# Fitting a nanobody to the helices and tail of deoxyribose-phosphate aldolase

How does a binder fit a surface where hydrophobic side chains lie among polar amides and charges? Hydrophobic groups favor burial, whereas polar groups need new partners for the water they give up. A site on deoxyribose-phosphate aldolase from a candidate division WOR-3 bacterium posed this problem across its helices, loops and charged C-terminal tail.

Target sequence: MEEIKNFNKYIDHTILRPEATKQEIIQVCQEAIKYNFATCFLPPCYLKLAKEILKDSQVKLGAPISFPFGYQDTEIKVLETKKAIEEGAEEIDMVINISYLKSKEYDKLLEDISRVVEAAKPYGVKVIVETCYLTREEKIKILEIAIKAGCEYIKTSTGFGPKGAELEDIRLFKELAKDKIKIKASGGIRTYLQAKNLIIAGASRIGTSAGVKIMNEYLNLIGREK

Starting nanobody (VHH): DVQLVESGGGVVQPGGSLRLSCVASGYKFSYFFFGWYRQAPGKEREKVAHILIDGKTNYADSAKGRFTISRDESKNTVYLQMNSLRPEDTAAYYCRAILVPDLTAYWGQGTLVTVSS

Computed backbone of the complex, before any changes:
Amino acid sequence: MEEIKNFNKYIDHTILRPEATKQEIIQVCQEAIKYNFATCFLPPCYLKLAKEILKDSQVKLGAPISFPFGYQDTEIKVLETKKAIEEGAEEIDMVINISYLKSKEYDKLLEDISRVVEAAKPYGVKVIVETCYLTREEKIKILEIAIKAGCEYIKTSTGFGPKGAELEDIRLFKELAKDKIKIKASGGIRTYLQAKNLIIAGASRIGTSAGVKIMNEYLNLIGREK
Amino acid sequence: DVQLVESGGGVVQPGGSLRLSCVASGYKFSYFFFGWYRQAPGKEREKVAHILIDGKTNYADSAKGRFTISRDESKNTVYLQMNSLRPEDTAAYYCRAILVPDLTAYWGQGTLVTVSS
Repeated sequence: MEEIKNFNKYIDHTILRPEATKQEIIQVCQEAIKYNFATCFLPPCYLKLAKEILKDSQVKLGAPISFPFGYQDTEIKVLETKKAIEEGAEEIDMVINISYLKSKEYDKLLEDISRVVEAAKPYGVKVIVETCYLTREEKIKILEIAIKAGCEYIKTSTGFGPKGAELEDIRLFKELAKDKIKIKASGGIRTYLQAKNLIIAGASRIGTSAGVKIMNEYLNLIGREK
Repeated sequence: DVQLVESGGGVVQPGGSLRLSCVASGYKFSYFFFGWYRQAPGKEREKVAHILIDGKTNYADSAKGRFTISRDESKNTVYLQMNSLRPEDTAAYYCRAILVPDLTAYWGQGTLVTVSS
């Protein structure tokens, strides 16, 4: 079994705890630079600080939108998106309005997502669907809507729900998306083996707060040359 | 260009000690993931110890309690302190560094350790 090539670039290194301190934000940014992760995802109030720390690195800055509940008014999500990009975000992770999906308000849901996708250009949007609240039918429906809205990724979880990424959800999305949208797995991913299995199942990005631990496990494995 | 230069090998009696050094150059020292490896005649190369960029260490079972990997960033040097040496520790010892941002592995030329019985 071969280890994942360029594994560090699958990692969105994340700190979104509401009580996280400024020093913890700085540390997460510095860790992302040292390991050359794909992004650093952090609270929007620290985007300007993080932009300065990351400016000479290959690490992109990510921002959550309508996080973690997704039921902000569409105009507020659009404003939040534009502000995040102004302050340096290059990747946008927006929580869908889960209530609209549950209420079968599909036109409102599509409009909500589409408005954020437009506001984010030229950058892509990952839509967080919070799979732990969804039935299989609802997972299929939101995947269709995300593709129609032009999202770059479908993302499983906020990390604040009762469950995170599940292999069967990644496999479902991979089978049905047929390369029309990429997949980000997030929530509860703490080990390299978990991350590897999710990538093999079809995820192209991993959201985790345990990026350093996961990367060190990966490094330990690739360091066993004969 | 990244370069690793080992030193400190030699001939010692069983029960003796040696300290191997590996001087790294060509990039920021703190961005390397270092390990010590050894290869005895006719055997495959094996890990002895490694030290991650956060300073955490890991040892092969054969090295635990006898060998200590450490580093001194001010000298761009990684060490392997080898105590209570045994004849089966006789090998060429190699420093390996992985440049973590791009995952490229670099190897030193090796230094010979002989534990005479």

All structures and binding outcomes here came from computation, and none was measured. Each mutant was made from the best design so far, called the template, and compared with it. Numbering is sequential along each chain rather than by an antibody scheme, and residues belong to the nanobody unless marked as the target's.

## CDR3 and the end of CDR1

A105G removed the methyl group from a CDR3 alanine that had no persistent target contact. The substitution was predicted to diminish binding, and no reliable binding arrangement emerged. Glycine may have loosened the loop in this template, but the contacts offered no explanation.

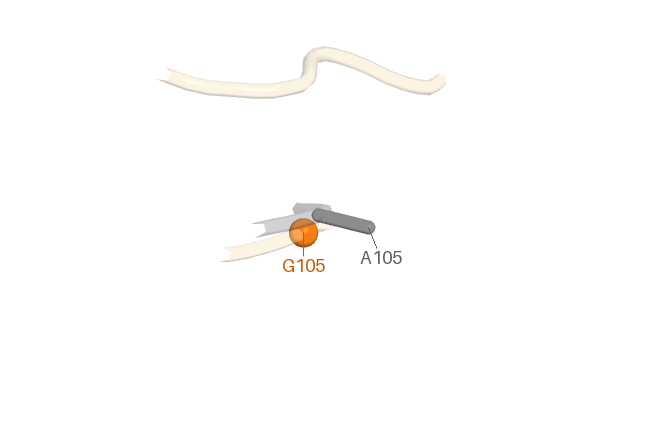
A105G, with no target residue near enough to draw; close-ups show the old side chain in gray, the new in orange and target residues in blue. Throughout, dashed lines are the polar contacts of just the one model drawn; only those that persist from model to model count as bonds in the text.

F34L replaced a CDR1 phenylalanine that also lacked a lasting target contact. This mutant was predicted to boost binding and became the template. L34 stayed out of the interface, but H50 now met target G223, and L52 moved from target N216 to target L219 and N220. The benefit was probably indirect, through repositioned neighbors.

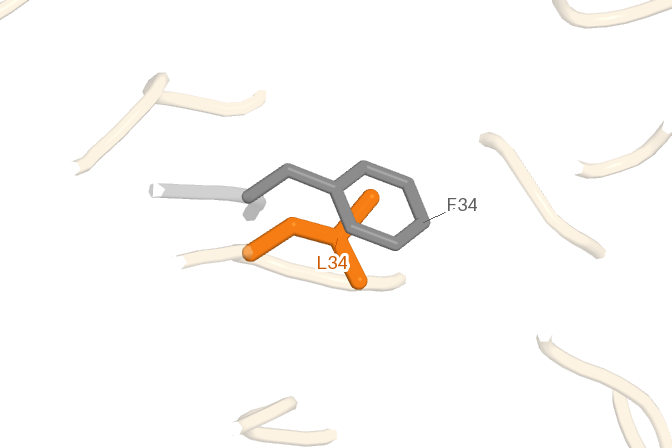
F34L, with no target residue near enough to draw.

P101S changed a CDR3 proline that rested against target N36 and hydrogen-bonded through its backbone to target N8 and N36. Predicted binding diminished sharply, and the mutant could not be placed with confidence. Proline restricts backbone rotation, so its ring may have shaped the loop for these amides.

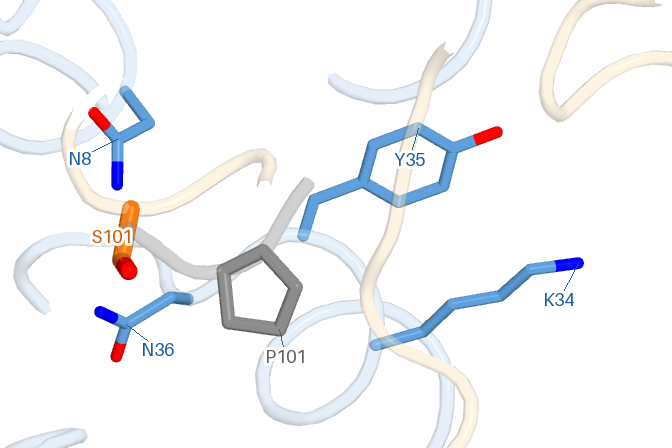
P101S beside target N8, K34, Y35 and N36.

## Along the target's C-terminal helix

D54N neutralized a CDR2 aspartate that hydrogen-bonded to target N216. Binding was predicted to diminish. The asparagine only grazed that residue, suggesting that the charged carboxylate had been the better acceptor for its amide.

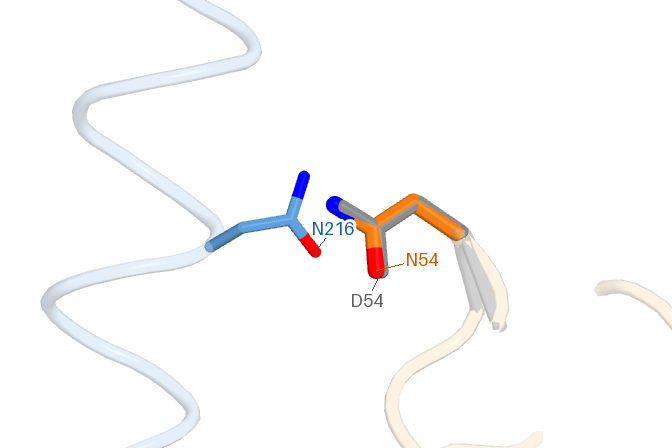
D54N beside target N216.

L103F enlarged a CDR3 leucine lying against target N6, M215 and Y218. The change diminished predicted binding. Phenylalanine kept target M215 and Y218, left target N6, and reached target N8, L219 and I222. Wider contact need not mean a better fit, and the rigid ring may have suited this surface less well.

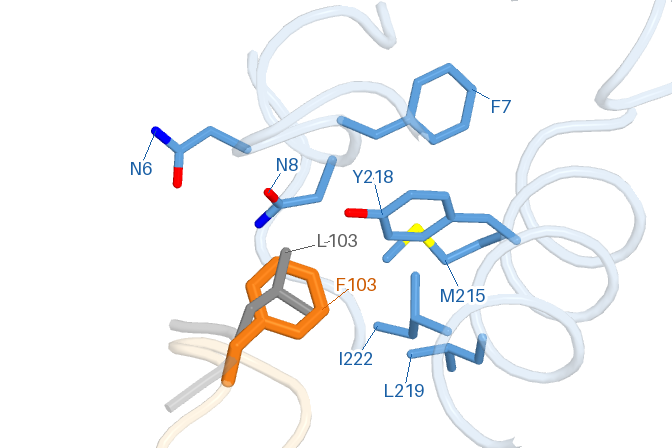
L103F among target N6, F7, N8, M215, Y218, L219 and I222.

L52S put a small polar residue in place of a CDR2 leucine touching target L219 and N220. A boost in binding was predicted, and the substitution joined F34L in the template. Serine merely brushed target N216, but the nanobody shifted: F33 gained contact with target N216 and N220, and R96 hydrogen-bonded to the backbone of target L219, while some tail contacts disappeared. Removing bulk probably let other residues settle against the helix.

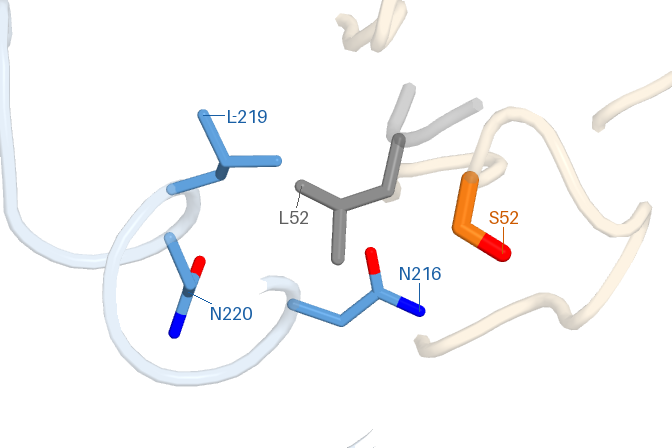
L52S beside target N216, L219 and N220.

## The patch around target K34, Y35 and N36

Y31D exchanged a CDR1 tyrosine lying against target K34 for aspartate. It was predicted to diminish binding greatly. Despite the opposite charges, aspartate formed no salt bridge or other lasting target contact. The lysine's hydrocarbon stem was apparently better served by an aromatic ring.

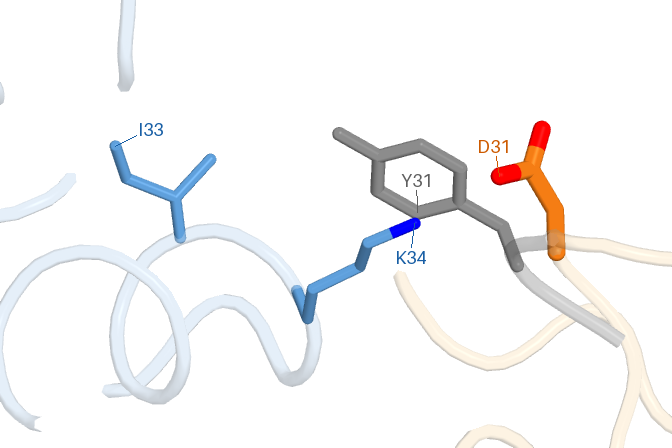
Y31D with target I33 and K34.

V100I added a carbon to a CDR3 valine nestled against target Y35 and L219. Modelled binding diminished steeply. Isoleucine kept the same partners, but A105 and W107 lost their contacts with target G223. The space may have been too snug for extra bulk, displacing the rest of the loop.

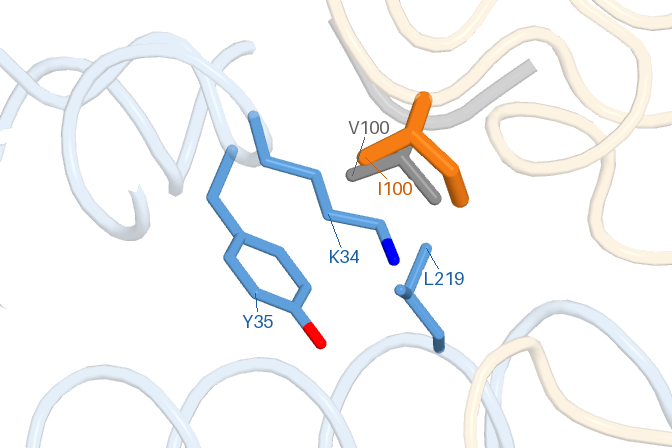
V100I among target K34, Y35 and L219.

P101D placed an acid at the proline whose backbone bonded to target N8 and N36. This was predicted to diminish binding severely. The nanobody adopted a different orientation, with aspartate only skimming target N36 and Q58. Both the lost ring and the added charge could have contributed.

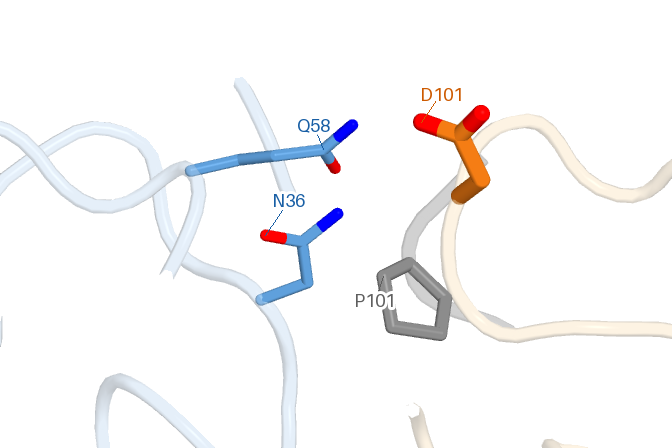
P101D near target N36 and Q58, with the old binder laid onto the new pose.

P101E put a longer acid in place of the same proline beside target N36. Predicted binding was again greatly diminished. Glutamate found no stable partner, V100 lost target L219, and L103 lost target N8, suggesting that the disturbance spread along CDR3.

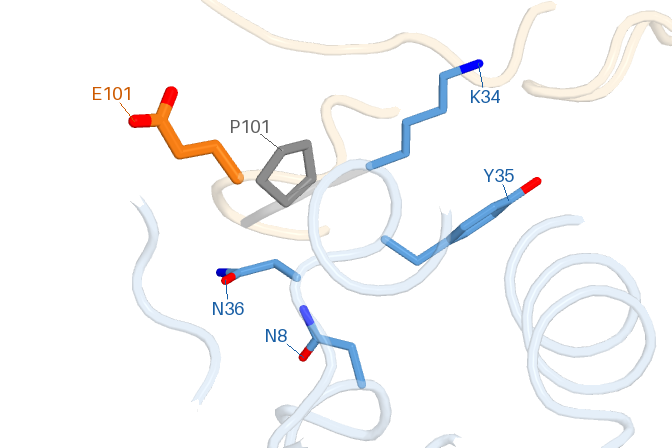
P101E with target N8, K34, Y35 and N36.

## The CDR2 and CDR3 sides of the interface

N58D gave a negative charge to a CDR2 asparagine with no consistent target contact. The mutant was predicted to boost binding and became the template, retaining F34L and L52S. D58 now touched target N220, and D54 hydrogen-bonded to target Y35. R96 lost its bond to target L219 but no longer sat near the like charge of target R224. The new contacts and reduced repulsion may both have helped.

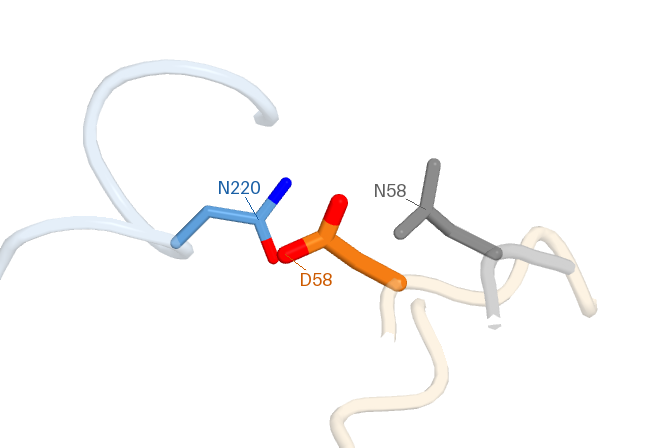
N58D beside target N220.

P101S was repeated on this template, where the proline still engaged target N8 and N36. It diminished predicted binding. Serine preserved the backbone hydrogen bonds but not the packing against target N36, and the bond from D54 to target Y35 vanished. The ring therefore seemed to offer something beyond those backbone bonds.

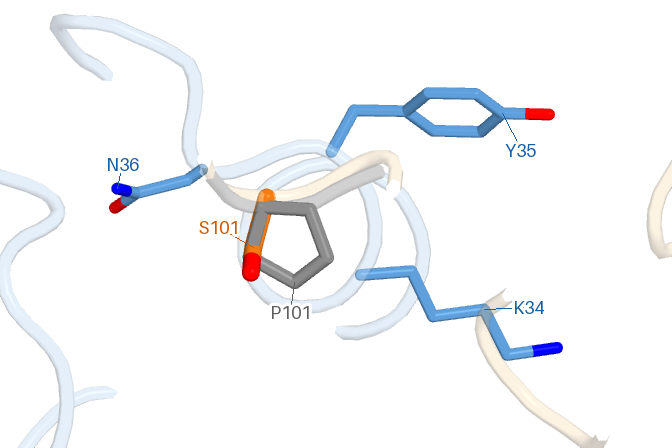
P101S beside target K34, Y35 and N36.

A105G was also repeated, with the alanine again lacking a regular target partner. Binding was predicted to stay about the same, so the template kept alanine. Y37 and R96 gained contacts with the target's tail, perhaps offsetting the loss of the bond from D54 to target Y35. A substitution's effect could thus depend on its template.

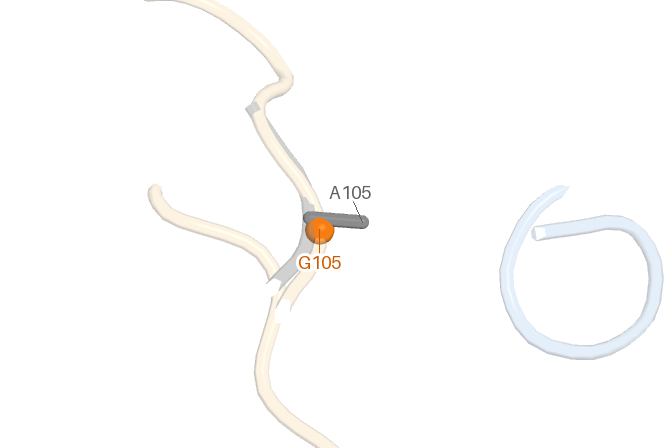
A105G, with no target residue within drawing distance.

I53P altered a CDR2 isoleucine that leaned on target K34 and Y35. The prediction was diminished binding. Proline kept only target Y35, while D54 switched its hydrogen bond from that tyrosine to target N216. Isoleucine's longer reach probably covered the patch better.

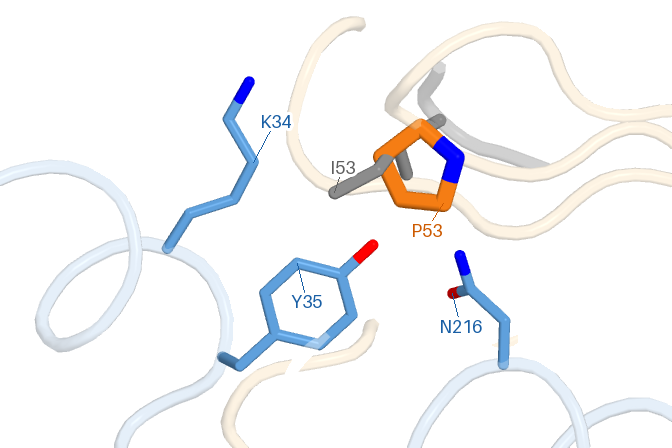
I53P with target K34, Y35 and N216.

## Nonpolar side chains of CDR3 and CDR1

P101V substituted a branched hydrophobic residue for the proline at target N8 and N36. It was predicted to diminish binding. Valine maintained the packing and backbone bond with target N36 but lost the bond to target N8, and V100 parted from target L219. Hydrophobicity apparently could not replace proline's geometry.

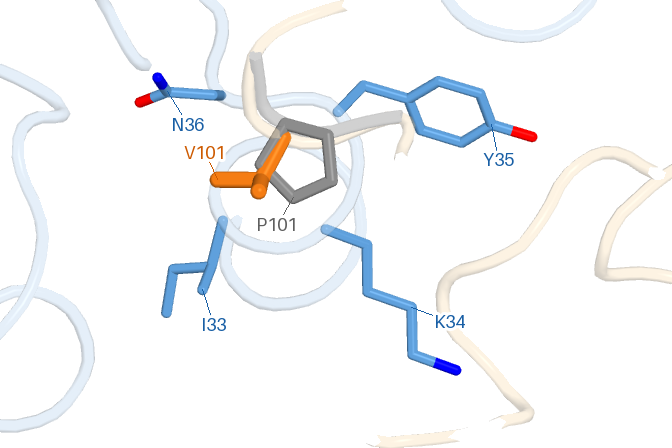
P101V beside target I33, K34, Y35 and N36.

L103P replaced the leucine that now spanned target N6, N8, M215 and Y218. Computed binding diminished drastically. Proline made only glancing contact with target E3 and Y218, probably because it was too short to fill the space and may also have bent the loop.

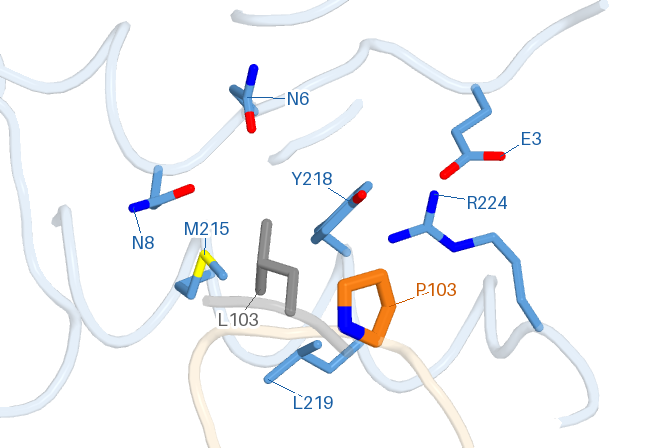
L103P with target E3, N6, N8, M215, Y218, L219 and R224.

F33K introduced lysine at a CDR1 phenylalanine covering target L219 and N220. Binding was predicted to diminish greatly, and no dependable arrangement of the complex was found. A flexible, charged chain was probably costly to bury against the target's leucine.

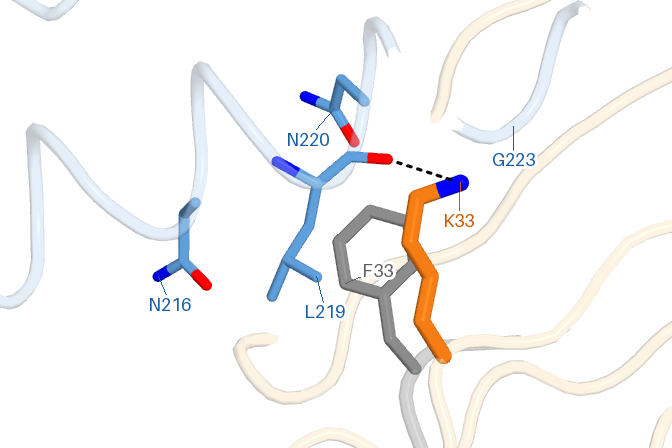
F33K with target N216, L219, N220 and G223.

## The interface as a whole

The best design was F34L+L52S+N58D, a combination predicted to boost binding greatly over the starting nanobody.

Final sequence: DVQLVESGGGVVQPGGSLRLSCVASGYKFSYFFLGWYRQAPGKEREKVAHISIDGKTDYADSAKGRFTISRDESKNTVYLQMNSLRPEDTAAYYCRAILVPDLTAYWGQGTLVTVSS

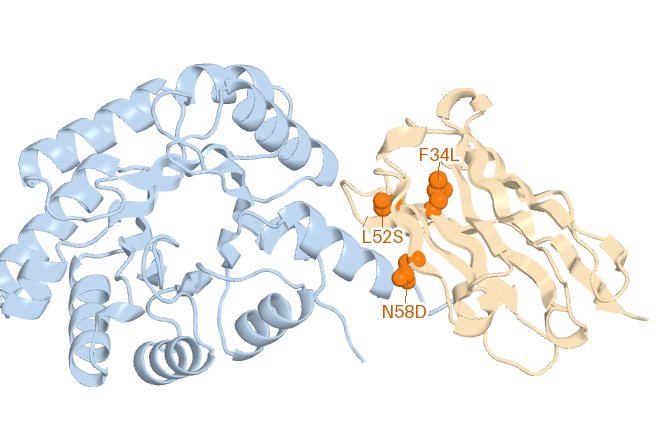
The final complex, with the target in pale blue, the nanobody in pale orange and the side chains of F34L+L52S+N58D as orange spheres.

The predictions favored keeping the nonpolar residues that carried the interface. These were aromatic Y31 against target K34, aromatic F33 over target L219 and N220, and branched I53 against target K34 and Y35. In CDR3, they favored compact V100 at target Y35 and L219, proline at 101 facing target N8 and N36, and leucine at 103 against target M215 and Y218. R45, H50, R96 and I98 also made contacts in the final model but were never varied.

Around this core, the predictions preferred leucine at 34, a small serine at 52, and aspartates at 54 and 58, facing target Y35 and N220 respectively. They argued against putting charges at 31, 33 or 101, adding bulk at 100 or 103, introducing proline at 53 or 103, and giving up the proline at 101.